Side-chain swaps in a minibinder against exoenzyme S

The site on the ADP-ribosyltransferase core domain of Pseudomonas aeruginosa exoenzyme S mixes oily and charged side chains on exposed strands. A binder, here a 64-residue chain with two helices, must cover the nonpolar surface without stranding nearby charges away from water or a partner. All structures and binding effects described here are computed, not measured.

Target sequence: DGLVKRFGADAEKYLGRQPGGIHSDAEVMALGLYTGIHYADLNRALRQGQELDAGQKLIDQGMSAAFEKSGQAEQVVKTFRGTRGGDAFNAVEEGKVGHDDGYLSTSLNPGVARSFGQGTISTVFGRSGIDVSGISNYKNEKEILYNKETDMRVLLSASDEQGVTRRVLEEAALGE

Starting binder: GKLLRKILSKLFGFFFDAVEDYWINHRRANPKGSKKSRRELVRGMANMKKAYLDIVAILFEAAK

Modelled complex:
């Protein structure tokens, strides 16, 4: 596959890690590469509207296929996300729907989420996230990953006196 | 002061814990969802936020 040609052993090391058995080798390798070192540049390119390079396109394609295959969980999952500053949802009024142009990483563990930053700490209620802990090298992060451009309703935003923003998001599809 | 900051920090945490519990209870009562139930959820959280902000204002006034 193109991922093996482009990334070699860095991609191949994720083979066999699939937790549910439904994802192709390309999907597993894409998720693995993303959770390694590639998330930062890929998300930057997506959020800035930059053209993806050949490797980033392959990762993005594999991840998109993974999300299409995984669908929706039966039960809503509560997860958390921390960022050092603001995020894509700063510009979204309470009650309204927005999305991040990149992939949205969350954690089942609020402490882990805070370790990525405390400028904004979001609670995320959703059903379309993929549990990547079985693939990721960073299993203690208990990462639940959401597809790029997943529509989230901003239910509440508030800031404390120190400027820390807390936000509650729900996947818009939950109300359908 | 330092005591006021500690109180406000705990209140902020408690407020968000309550909002998250409200979400869970509201979704349990409205499992299919609807435009009406969504509006009720958003309004309920807005009311909780107003109550939180009123308490913060009282605490600042009391600290003068």
């Amino acid at each position: 596959d193109g991922l093996v040609k482009r990334f070699g052993a860095d991609a191949e090391k994720y083979l066999g890690r699939q937790p549910g058995g439904i994802h192709s080798d390309a999907e597993v390798m894409a998720l693995g590469l993303y959770t390694g070192i590639h998330y930062a540049d890929l998300n930057r390119a997506l959020r800035q509207g930059q053209e993806l390079d050949a490797g980033q396109k392959l990762i993005d394609q594999g991840m998109s296929a993974a999300f299409e295959k995984s669908g929706q969980a039966e039960q809503v999952v509560k997860t958390f996300r921390g960022t050092r500053g603001g995020d894509a949802f700063n510009a979204v009024e309470e009650g309204k729907v927005g999305h991040d142009d990149g992939y949205l990483s969350t954690s089942l563990n609020p402490g882990v989420a805070r370790s990525f930053g405390q400028g904004t700490i979001s609670t995320v209620f959703g059903r379309s996230g993929i549990d990547v802990s079985g693939i990721s090298n960073y299993k203690n992060e208990k990462e639940i990953l959401y597809n790029k451009e997943t529509d989230m309703r901003v239910l509440l935003s508030a800031s404390d006196e120190q400027g820390v923003t807390r936000r509650v998001l729900e996947e818009a599809a939950l109300g359908e | 002061g330092k005591l006021l900051r500690k109180i406000l920090s705990k209140l902020f945490g408690f407020f968000f814990d309550a909002v998250e519990d409200y979400w869970i209870n509201h979704r349990r009562a409205n499992p299919k969802g609807s435009k009406k139930s969504r509006r009720e959820l958003v309004r309920g959280m807005a009311n909780m936020k107003k109550a939180y902000l009123d308490i913060v204002a009282i605490l600042f006034e009391a600290a003068k």

Each design is compared with its parent, the best binder so far. Swaps always refer to binder residues.

1. E20Q+W23M scores far below the parent. In the parent, binder E20 forms salt bridges with target K78 and R166 and a hydrogen bond with T123, while binder W23 covers target V76, F125 and L174. The variant cannot be placed reliably on the target. Losing the carboxylate is a plausible cause, but the swaps are not separated.

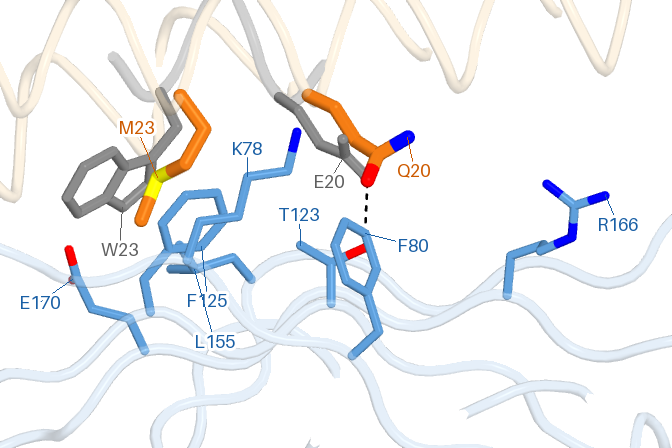
E20Q+W23M, with old side chains gray, new ones orange and target residues, including K78, F125 and R166, blue. In every panel, a dashed line is a polar contact in that particular model; the discussion ignores those that don't recur across predictions.

2. W23K+R38T is predicted to be harmless but no help, so the parent stays. Lysine trades the indole's hydrogen bond to target E170 for a salt bridge and lays its chain along F125 and L155. Threonine removes a positive charge beside target R153 and hydrogen-bonds to the G175 backbone. In this combination, the large ring is dispensable.

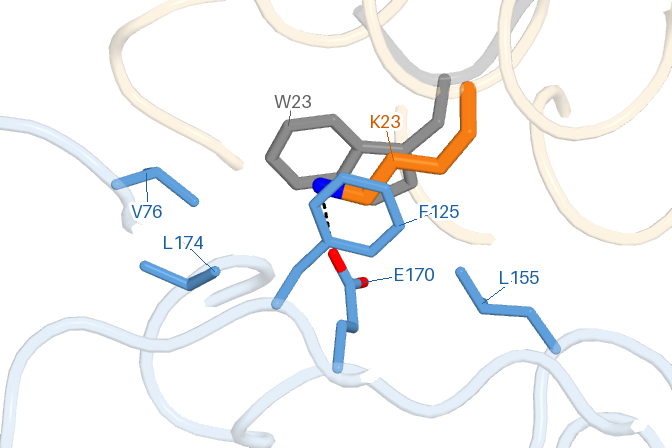
W23K beside target F125, L155 and E170.

3. R27V+M45Y is strongly disfavored by the calculation. Valine gives up the arginine's salt bridge to target E170 and hydrogen bond to the L174 backbone, making no lasting contact in return, although binder R38 now pairs with E170. Tyrosine meets target L155 as methionine does, but binder F16 loses touch with target L156 and A158. The added bulk may unsettle neighboring packing, though either swap could be responsible.

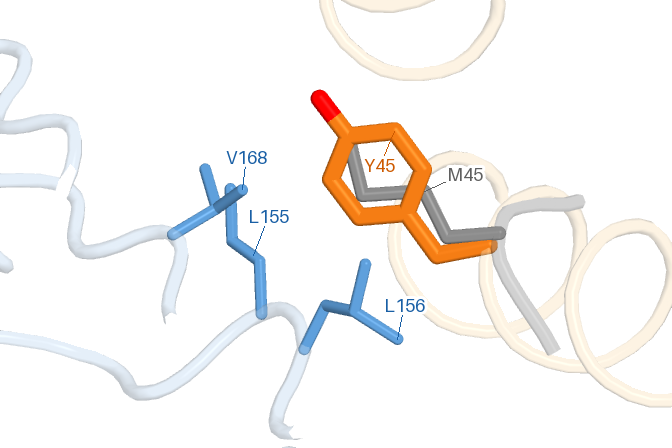
M45Y with target L155, L156 and V168.

4. F12Y+M45F is predicted to impair binding. Binder F12 lies across target A158, S159, D160 and R166, whereas tyrosine retains only D160 and R166. Phenylalanine at 45 reaches beyond target L155 to L156 and V168, yet binder E20 loses its salt bridge to R166. Wider contact at one position seems to come at the expense of fit elsewhere.

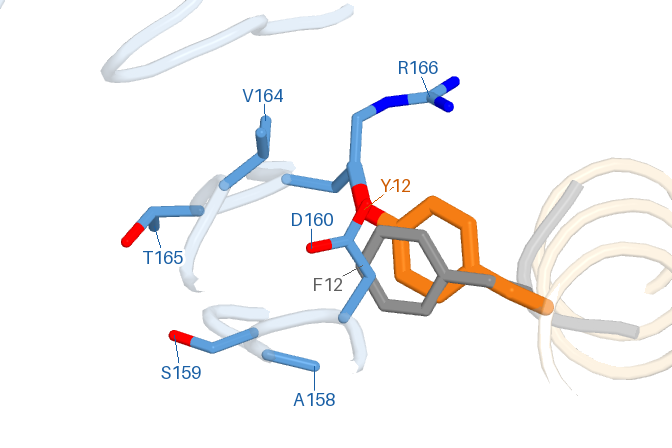
F12Y near target A158, S159, D160 and R166.

5. W23F scores below the parent. Phenylalanine keeps target V76 and F125 and adds L155, but leaves L174 and cannot hydrogen-bond to E170. Binder L41 also slips off target L155. A ring resting against E170 with no donor for its carboxylate may account for part of the cost.

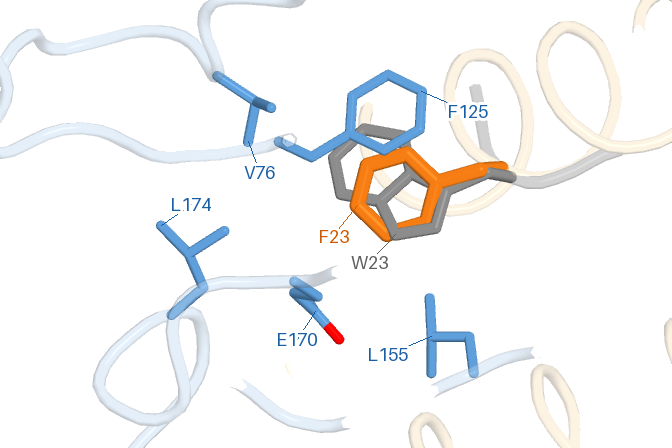
W23F among target V76, F125, L155, E170 and L174.

6. W23V+R38T is slightly favored by the calculation and becomes the parent. Valine sits on target F125 and L155, giving up the indole's bond to E170, and binder I24 and R27 now reach target F125 and V76, respectively. Threonine stays against target R153 without the arginine's like charge. Since design 2 also carries R38T, the comparison suggests that a compact nonpolar residue suits position 23 a little better than lysine.

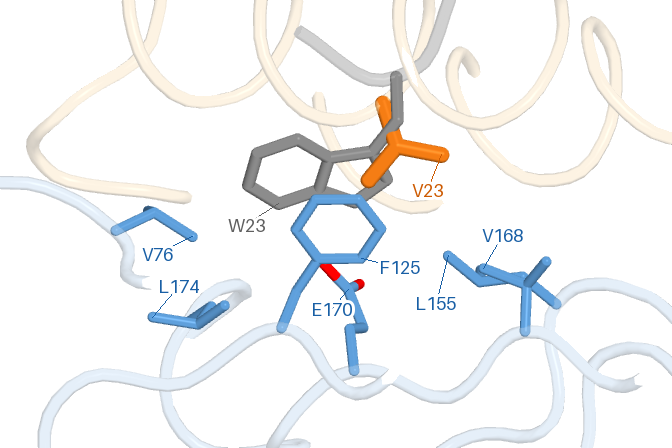
W23V with target F125, L155, V168 and E170.

7. F12Y+T38H is predicted to be harmful. Tyrosine keeps the phenylalanine's partners this time and adds a hydrogen bond to the target A158 backbone, while histidine touches target G175 as well as R153. However, the backbone bond between binder S34 and target G175 disappears, as does the contact of binder V42 with target G95. Both designs with F12Y fall behind, although neither tests it alone.

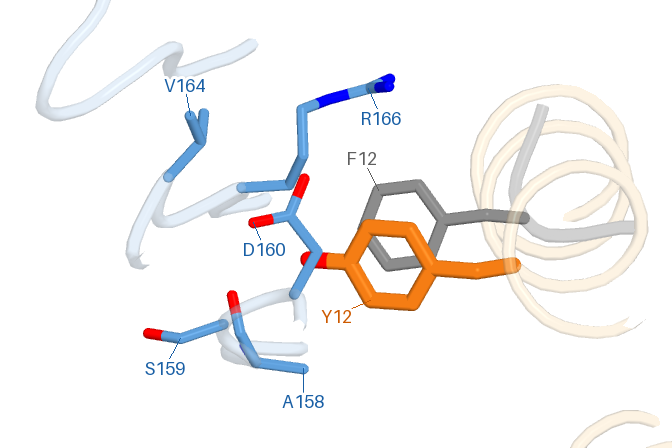
F12Y alongside target A158, D160, V164 and R166.

8. G33S+V42R scores level with the parent and is not retained. Where the loop glycine only grazes the target, serine hydrogen-bonds to the backbone of A173 and L174. Arginine abandons the valine's contact with target G95 and brings a positive charge near R153, and binder E20 loses its salt bridge to target K78. Gains and losses may cancel.

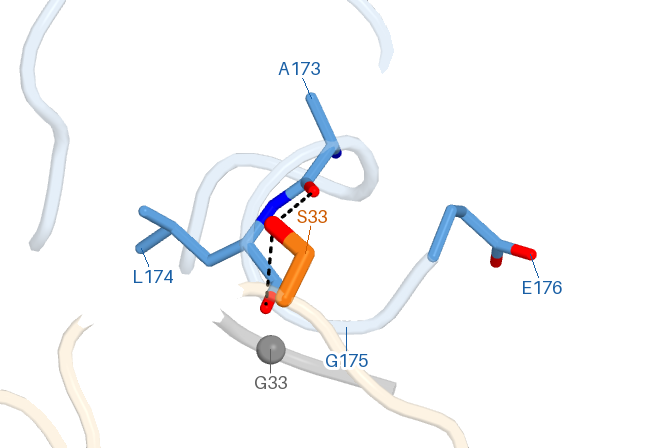
G33S beside target A173, L174, G175 and E176.

9. F16I+R27L is predicted to improve binding, and both swaps carry forward. Isoleucine touches only target R166, whereas phenylalanine also reaches L156, A158 and V168. Leucine forgoes the arginine's salt bridge to target E170 and rests on V76 and F125, a sensible match for that nonpolar patch. The contacts offer no clear benefit at position 16, and the gain cannot be assigned to either swap alone.

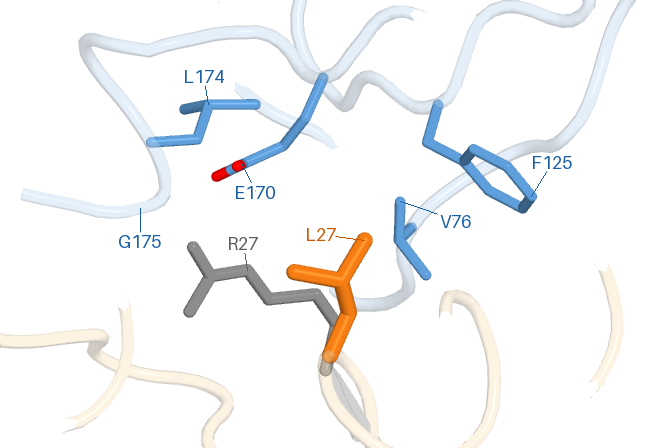
R27L with target V76, F125 and E170.

10. S34T+T38K leaves predicted binding about unchanged, and the parent stands. Both positions lose their hydrogen bonds to the target G175 backbone. Lysine gains a salt bridge with target E170 but also approaches the positive R153, so the new attraction may merely offset the repulsion and lost bonds.

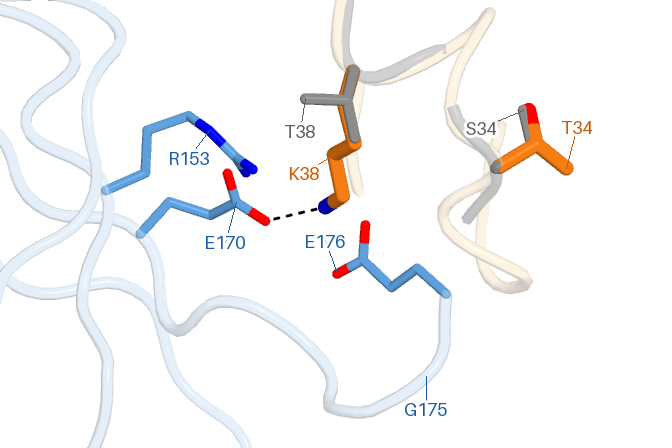
S34T+T38K near target R153, E170, G175 and E176.

11. S34G+A62L is neither favored nor disfavored by the calculation and is set aside. Glycine preserves the serine's bond to target G175, which joins backbone to backbone and needs no side chain. Neither alanine nor leucine at 62 engages the target consistently.

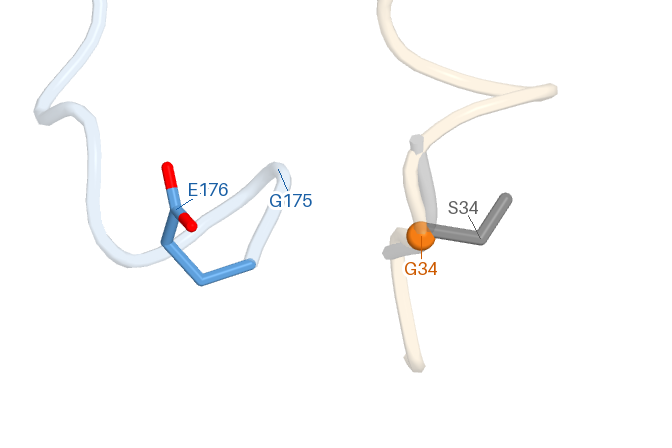
S34G next to target G175 and E176.

12. R28F scores about the same as the parent and is not kept. The ring settles against target Q75 and V76, which arginine only brushes, but binder I24 loses its own contact with V76. One contact may simply be replacing another.

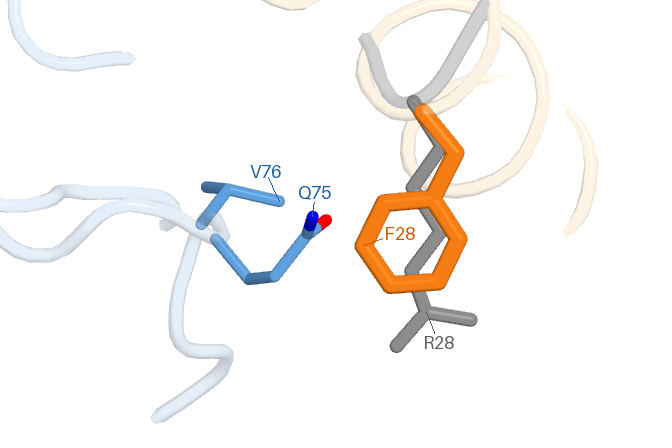
R28F beside target Q75 and V76.

13. Y22F+L27K is predicted to be harmless, without displacing the parent. Position 22 has no persistent target partner with either ring. Lysine at 27 keeps target V76, exchanges F125 for L174 and restores a salt bridge to E170. This position appears to accept either nonpolar packing or a long chain ending in a paired charge.

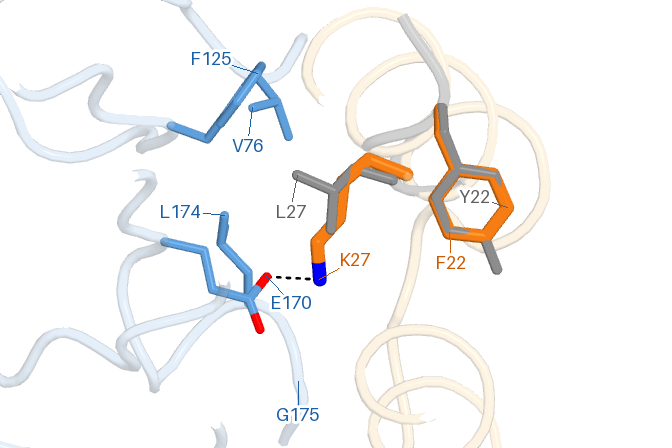
Y22F+L27K with target V76, F125, E170 and L174.

14. I24M+F60R scores slightly above the parent and replaces it. Methionine covers target V76 and F125 as isoleucine does, and binder L27 gains target L174. Arginine turns position 60, previously disengaged, into a salt-bridge partner for target E161. That pairing is an appealing explanation, but methionine's flexibility could also contribute.

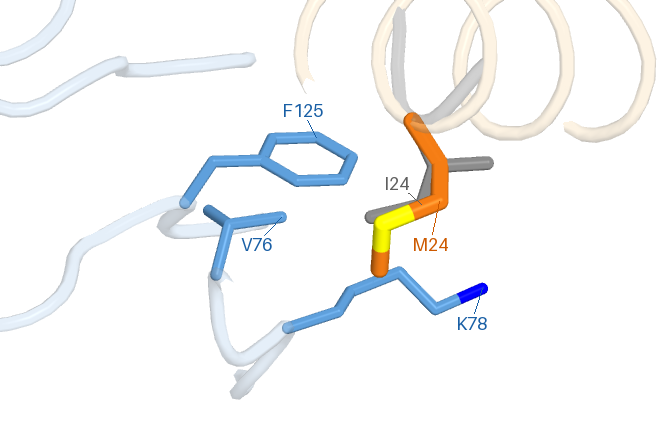
I24M near target V76, K78 and F125.

15. M45V is predicted to be slightly helpful and is kept. The contact at 45 moves from target L155 to L156, binder P31 gains a hydrogen bond through its backbone to target R127, and binder L27 leaves target L174. A shorter side chain may let the binder seat more comfortably. That reading fits the poorer results with aromatic residues here, although those designs carry other swaps too.

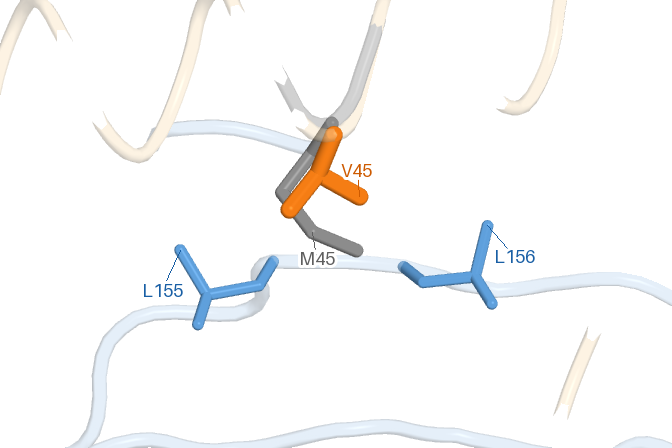
M45V with target L155 and L156.

The best design overall is design 15, which carries F16I+W23V+I24M+R27L+R38T+M45V+F60R. It scores far above the start, and its interface is modelled with confidence.

Final binder: GKLLRKILSKLFGFFIDAVEDYVMNHLRANPKGSKKSTRELVRGVANMKKAYLDIVAILREAAK

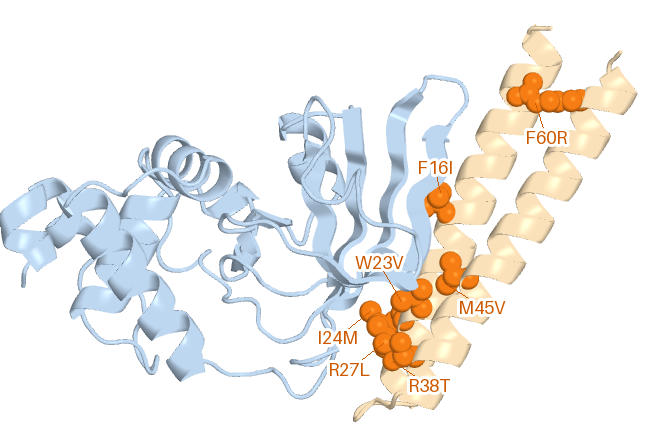
The final complex, with the target pale blue, the binder pale orange and side chains that differ from the start as orange spheres.

The predictions favor a binder with a largely aliphatic center: valines at 23 and 45 against target F125, L155 and L156, and methionine at 24 and leucine at 27 over target V76 and F125, with lysine also tolerated at 27. Binder F15, V19 and L41 complete this surface but are untested, while F12 and I16 lie against target R166.

Around that center, the favored design pairs opposite charges: binder E20 with target K78 and R166, binder K49 with target E94, and binder R60 with target E161. Neutral threonine at 38 suits the space beside target R153. The predictions argue against phenylalanine at 23 and, from combined swaps only, against aromatic residues at 45, tyrosine at 12 and loss of the charge at 20. Added positive charge near target R153 brings no predicted gain, and extra contacts do not guarantee one.